The target is a transketolase C-terminal domain-containing protein from Verrucomicrobiaceae.

Target sequence: MTVPIGTAEVKREGSDVSLIAHGRCVIVALEAAKELEDKHGIKAEVVDLRSIRPLDEETILKSVAKTNRAVLVDESKPFCGISSQIATMIQEKAFDDLDAPIKRVTSIDAPAIYSPPVEKEQIPNVSRVVDMVQSLG

Starting minibinder: EEVDAEVDRERRRVDIRFRYRDEDGRLREGRAVVEFPEPVEIRHVRVRRFGGRWVVSIALRDNRIYTIRVVDVRQ

Structure prediction before any mutation:
């Protein structure tokens, strides 16, 4: 079965929080969702945006209406990127569905550091997503 | 699950009462009381299970959302 063009995809169903991601952040979100369920009893839904132009708002809003919590996982810096636009859309159209503020796990806004271990901590990772989700309750 | 929120005259104290079923299917009643430093208007209140705990969410008309973990009071 093929997914329609311009449609986001629910890669993992959940009921407690929506992890909304694009690109390689989907892999991070899926790994975080497994840890959240296994270790914390939190069933995270993973929404793979697949494409950000066009943005599938309906799939995002349907997920948030079910889970009542949203965490955006985005490699961009906190002041730019698609996640800020998505957060604004959810706030404007789905605030009545929210049980907690919308949260974003983005790249850390810090001076460039030429060190692979430190750089790995600056981009979204599984532990940062897990910690962010736990802060919602 | 039924949720009822009562606000005092000064609109600073919100008394939230809710009913839920525990693991044995027994109907239980929970209560949360929140005092705000200034008057508030509530947009919605929801109670649901999150991470093995009951959580009360209070959304205000000025777009703030407060979450409160309900401590299990088995006594």
């Amino acid at each position: 079965m093929t997914v329609p063009i311009g449609t986001a995809e629910v890669k993992r169903e959940g009921s407690d929080v929506s992890l909304i991601a694009h690109g390689r952040c989907v892999i991070v979100a899926l790994e975080a969702a497994k840890e959240l369920e296994d270790k914390h009893g939190i069933k995270a839904e993973v929404v793979d945006l697949r494409s950000i132009r066009p943005l599938d708002e309906e799939t995002i809003l349907k997920s948030v209406a079910k889970t009542n919590r949203a965490v955006l996982v985005d490699e961009s810096k906190p002041f730019c990127g698609i996640s800020s636009q998505i957060a604004t859309m959810i706030q404007e159209k789905a605030f009545d569905d929210l049980d907690a503020p919308i949260k974003r796990v983005t790249s850390i806004d810090a001076p460039a550091i030429y060190s692979p271990p430190v750089e790995k901590e600056q981009i979204p990772n599984v532990s940062r997503v897990v910690d962010m989700v736990q802060s919602l309750g | 699950e039924e949720v009822d929120a009562e606000v005092d005259r000064e609109r600073r104290r919100v008394d939230i009462r809710f009913r839920y079923r525990d693991e044995d299917g027994r109907l239980r009643e929970g209560r949360a009381v929140v005092e705000f430093p200034e008057p508030v208007e509530i947009r919605h209140v929801r109670v649901r299970r999150f991470g093995g705990r009951w959580v009360v969410s209070i959304a205000l008309r000025d777009n703030r959302i407060y979450t409160i973990r309900v401590v299990d009071v088995r006594q």

All structures and changes in binding described here come from computation, not experiment.

The first candidate, Arg46Phe/Val55Ile, comes out far behind the starting design, the initial reference, in the prediction. The binder's Arg46 forms a salt bridge with target Asp99 and a hydrogen bond to the Asp96 backbone, neither of which a phenyl ring can make. Ile55 loses valine's contact with target Gly137. Either replacement could be responsible.

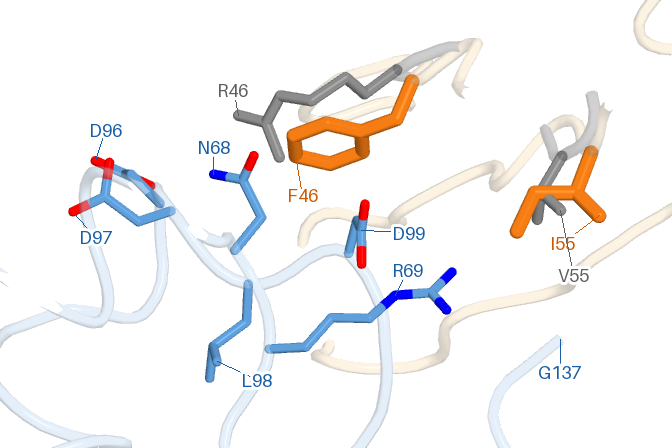
Arg46Phe/Val55Ile near target Asp96, Asp99 and Gly137, with old side chains gray, new ones orange and target residues blue. Throughout, dashed lines are the polar contacts of just the one model drawn; a bond that most other predictions lack is treated as absent in the text.

Phe50Tyr/Ala59Phe is expected to reduce affinity sharply. Phe50 lies against target Asp16, Ile42, Arg69, Leu136 and Gly137, while tyrosine loses the hydrophobic Ile42 and Leu136, perhaps because its hydroxyl fits poorly there. Phe59 trades alanine's contact with target Phe95 for Leu98.

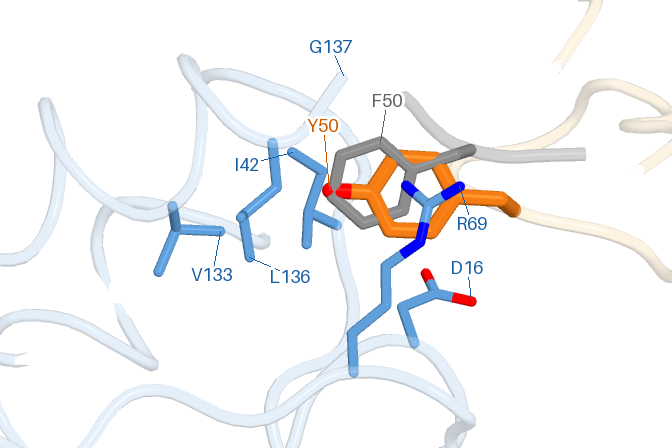
Phe50Tyr with target Asp16, Ile42, Arg69 and Leu136.

Ser57Asn/Asn63Phe gives a large predicted loss. Ser57 hydrogen-bonds to the target's Asp99 backbone, whereas the longer asparagine bonds to Arg69 instead. Phe63 still meets target Phe95, but the binder's His44 and Ala59 lose contacts, suggesting a disturbed fit.

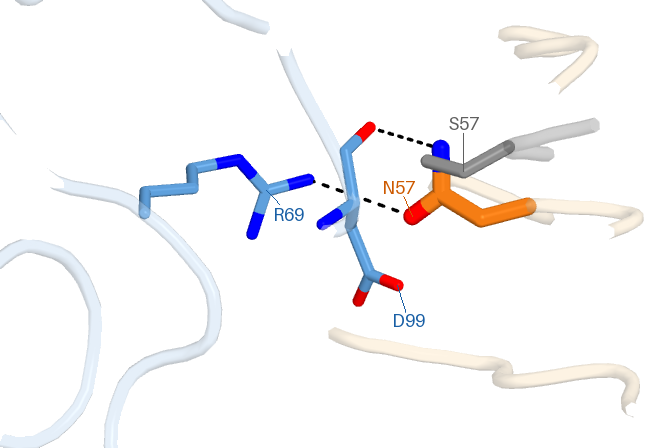
Ser57Asn with target Arg69 and Asp99.

Ala59Tyr/Ile65Val is predicted to be severely damaging, and no reliable binding arrangement emerges. In the reference, both positions touch target Phe95, and Ile65 also reaches Leu98, Ala100 and Pro101. Tyrosine may crowd this nonpolar patch, or valine may underfill it.

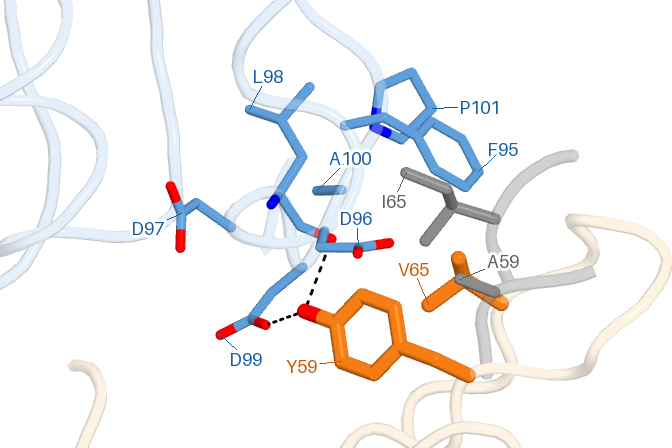
Ala59Tyr/Ile65Val with target Phe95, Leu98, Ala100 and Pro101.

Ile65Thr/Arg69Tyr comes out behind in the prediction. The smaller, more polar threonine keeps target Ala100 and Pro101 but lets go of Phe95 and Leu98. The binder's Tyr69 stays against target Gly137 without arginine's hydrogen bond to its backbone. Both losses plausibly matter.

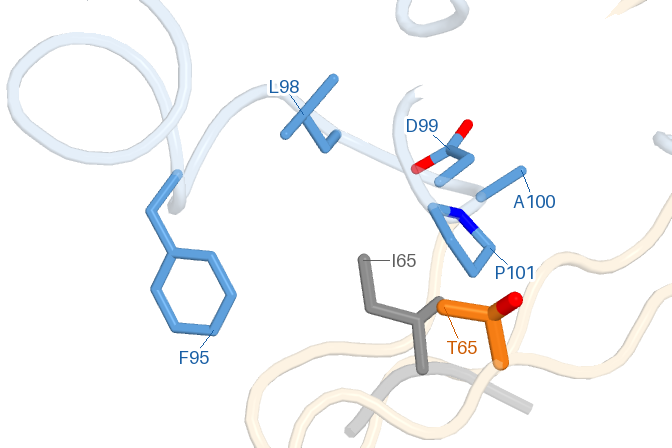
Ile65Thr with target Phe95, Leu98, Ala100 and Pro101.

His44Trp/Trp54Leu is predicted to be neutral, so the reference stands. His44 rests on target Asp96 and hydrogen-bonds to the Leu98 backbone. Tryptophan swaps these roles, bonding to Asp96 and resting on Leu98, which may be an even trade. Position 54 makes no lasting target contact with either residue.

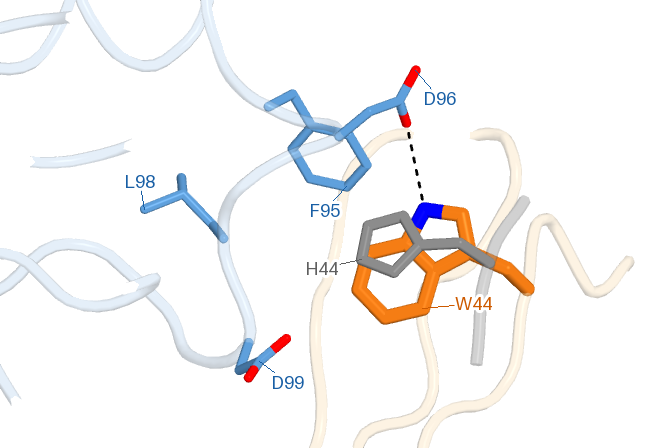
His44Trp with target Phe95, Asp96 and Leu98.

For Arg48Ser/Ala59Tyr, the predicted loss is large, and the complex cannot be modelled with confidence. Arg48 makes a salt bridge with target Asp16 and hydrogen bonds to Asn68 and the backbones of Ser15 and Thr67, a network that serine is probably too short to span. Tyr59 also featured in the earlier unplaceable candidate, so it may be at fault as well.

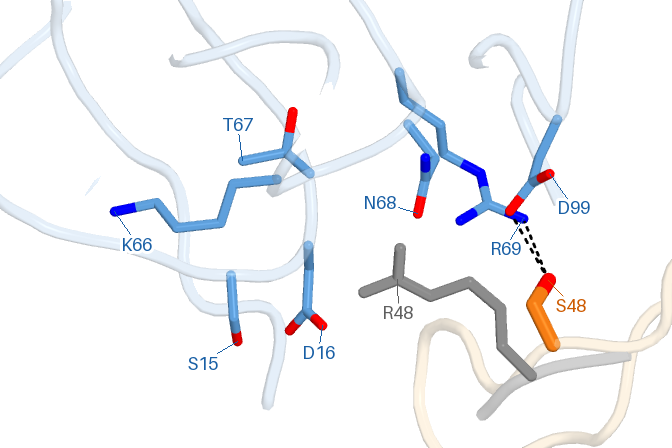
Arg48Ser with target Ser15, Asp16, Thr67 and Asn68.

His44Phe/Val70Ala is expected to enhance affinity and becomes the reference. Phe44 gives up the hydrogen bond to target Leu98 but lies against Phe95 as well as Asp96. The binder's Arg46 takes over the Leu98 backbone bond, while Arg48 loses its links to target Ser15 and Asp16. Position 70 stays out of contact, making the new aromatic packing the likelier cause, though it is not tested alone.

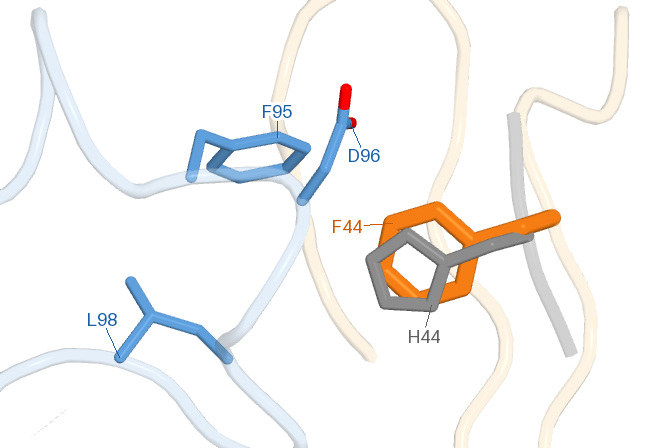
His44Phe with target Phe95, Asp96 and Leu98.

Asn63Arg/Thr67Pro falls far behind this new reference in the prediction. Arg63 stays on target Phe95 and adds a salt bridge with Asp96, while position 67 moves from target Ala100 to Asp99. The binder's Arg43 and Phe44 both lose Phe95, so the added charge pair may come at the expense of existing packing.

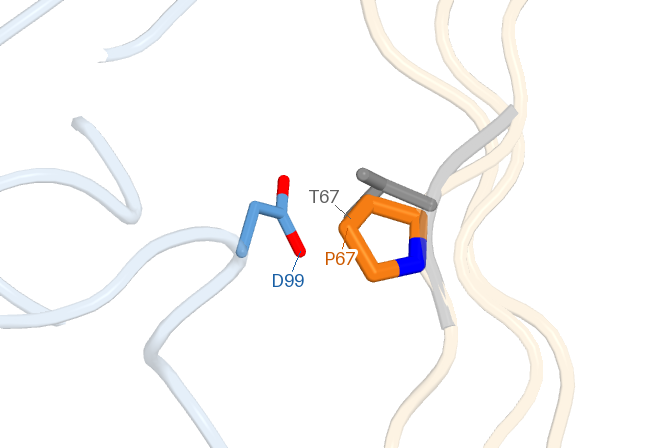
Thr67Pro beside target Asp99, with the old binder overlaid on the new pose.

Asn63Asp/Ile65Ala is predicted to be strongly deleterious. The binder shifts, and neither new residue holds a target contact. Alanine removes most of the side chain that covered target Phe95, Leu98, Ala100 and Pro101, and aspartate may be repelled by the acidic stretch around Asp96.

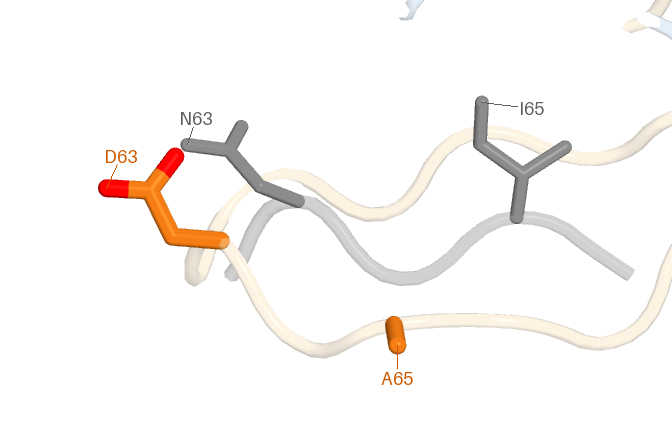
Asn63Asp/Ile65Ala, with the old binder overlaid on the new pose and no target residue near enough to draw.

Arg43Met/Phe44Ala brings a predicted loss. Both original residues touch target Phe95 and Asp96, with Arg43 forming a salt bridge to the latter. Neither replacement keeps a stable contact, so charge pairing and aromatic packing disappear together.

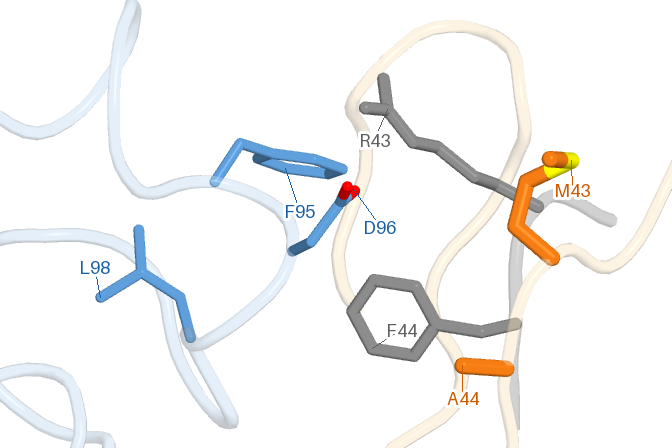
Arg43Met/Phe44Ala with target Phe95, Asp96 and Leu98.

Arg53Phe/Ser57Met is expected to reduce affinity greatly, and the binder's placement becomes uncertain. Arg53 only grazes target Gln134 and Gly137, whereas Ser57 bonds to the Asp99 backbone. Methionine lacks the hydroxyl and needs more room, making it the stronger suspect. Like asparagine before it, it hints that this site favors something small.

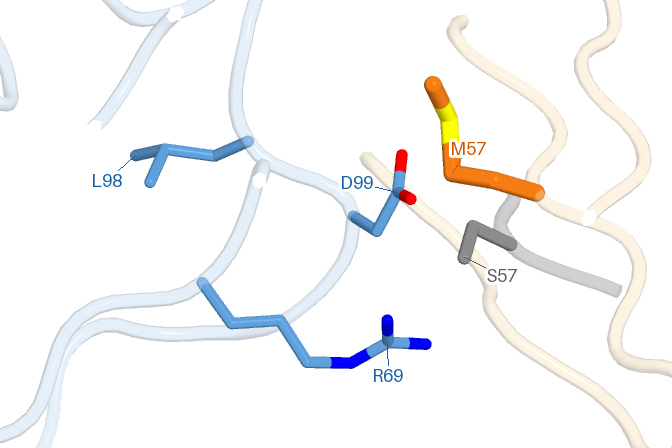
Arg53Phe/Ser57Met, shown at Ser57Met with target Arg69, Leu98 and Asp99.

Gly52Leu/Thr67Pro is predicted to be advantageous, and both replacements pass into the reference. Leucine gives a previously unengaged binder loop a side chain that reaches target His40 and Gly41. Where threonine touched only target Ala100, the nonpolar proline ring also meets Pro101 and Leu136. Either addition could explain the gain. Pro67 fared badly alongside Arg63, which casts suspicion on that arginine.

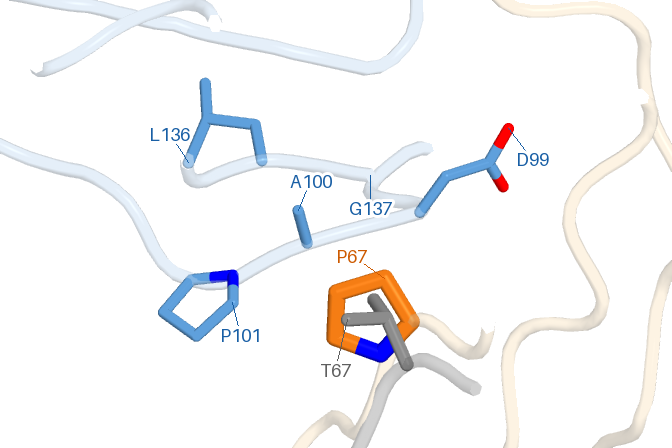
Thr67Pro with target Ala100, Pro101 and Leu136.

Glu29Arg/Asn63Arg comes out far behind the updated reference in the prediction. Position 29 is not in contact with the target before or after. Arg63 still touches target Phe95, but the binder's Arg43 loses that residue, Arg48 loses a salt bridge with Asp99, and Phe50 loses Val133. The longer side chain may unsettle the whole interface.

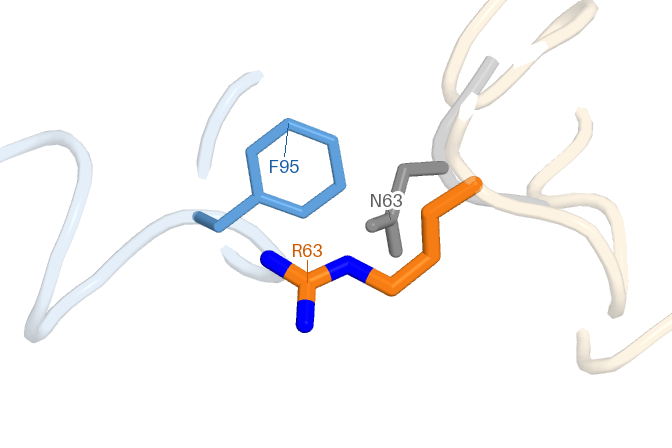
Asn63Arg beside target Phe95, with the old binder overlaid on the new pose.

A large predicted loss accompanies Asn63Arg/Gln75Asn. Position 75, at the binder's tail, has no stable target contact in either form. Arg63 now only brushes target Phe95, and the same contacts of binder Arg43, Arg48 and Phe50 vanish.

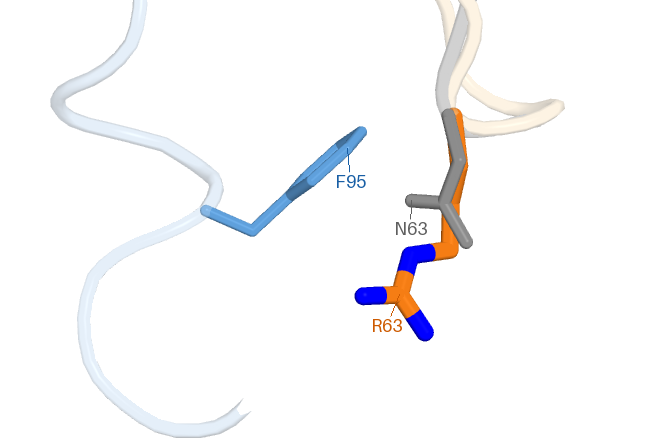
Asn63Arg and target Phe95, with the old binder superimposed on the new pose.

Arg12Tyr/Asn63Arg is predicted to be highly damaging. Position 12 stays clear of the target. Arg63 touches target Phe95 and pairs with Asp96, yet the binder shifts and sheds the same contacts. With a different partner replacement each time, Arg63 is the probable common cause, and its salt bridge appears not to compensate.

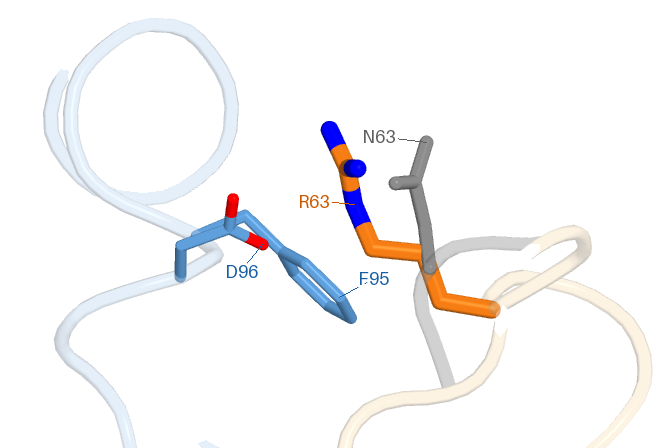
Asn63Arg with target Phe95 and Asp96, the old binder overlaid on the new pose.

Arg46Lys/Asn63Tyr is expected to reduce affinity steeply. Arginine's branched guanidinium group bonds to the backbones of target Asp96 and Leu98 while pairing with Asp99. Lysine keeps the charge but merely skims Asp96 and Asp97, suggesting that geometry matters too. Tyr63 also loses target Phe95, so the two effects cannot be separated.

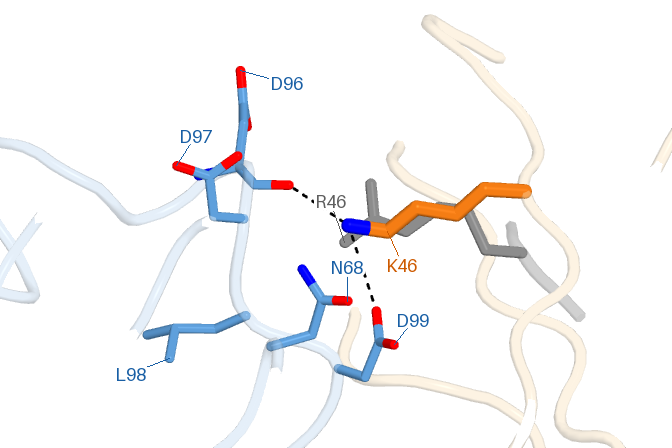
Arg46Lys with target Asp96, Asp97, Leu98 and Asp99.

With Arg43Asn/Phe50Ile, the prediction is a large loss. Asn43 hydrogen-bonds to target Asp96 but gives up the salt bridge and the Phe95 contact. Ile50 retains target Asp16 and Arg69 while losing Ile42, Val133, Leu136 and Gly137. Hydrophobicity alone seems insufficient here without the reach of the phenyl ring.

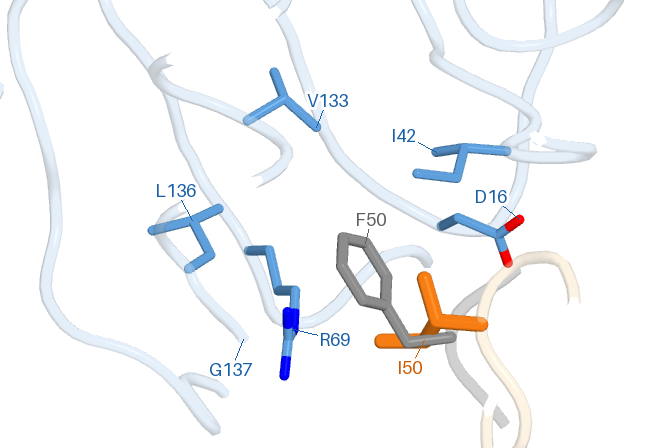
Phe50Ile with target Asp16, Ile42, Arg69, Val133, Leu136 and Gly137.

The best design overall carries His44Phe/Gly52Leu/Thr67Pro/Val70Ala. It comes out far ahead of the starting design in the prediction, with a confidently modelled interface.

Final minibinder: EEVDAEVDRERRRVDIRFRYRDEDGRLREGRAVVEFPEPVEIRFVRVRRFGLRWVVSIALRDNRIYPIRAVDVRQ

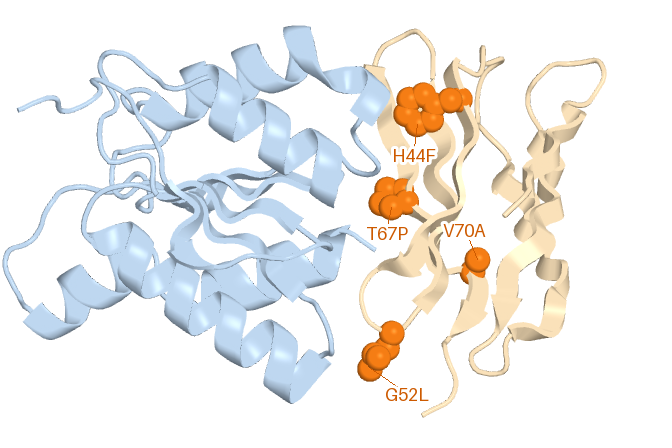
The final complex, with the target pale blue, the binder pale orange and side chains that differ from the start as orange spheres.

The predictions favor a binder whose strands combine polar anchors with close nonpolar packing, although paired replacements leave individual contributions uncertain. Along the target's acidic stretch, they favor Arg43 for Asp96, Arg46 for Asp99 and the nearby backbone, Arg48 for Asn68 and Asp99, and a small hydrogen-bonding Ser57. Position 44 suits a ring, preferably phenylalanine, which ends up against target Asp96 without keeping its Phe95 contact.

For packing, the predictions favor Phe50 against target Ile42, Val133 and Leu136, and Ile65 across Phe95, Leu98 and Ala100. Leu52 and Pro67 together extend coverage to target His40, Gly41, Pro101 and Leu136, while the binder's Val55 and Arg69 hold Gly137.

Beside target Phe95, the compact Ala59 and Asn63 are best left in place. The changes to avoid are bulk at binder positions 57, 59 and 63, charge at 63, smaller or more polar residues at 50 and 65, and removal of the anchoring arginines.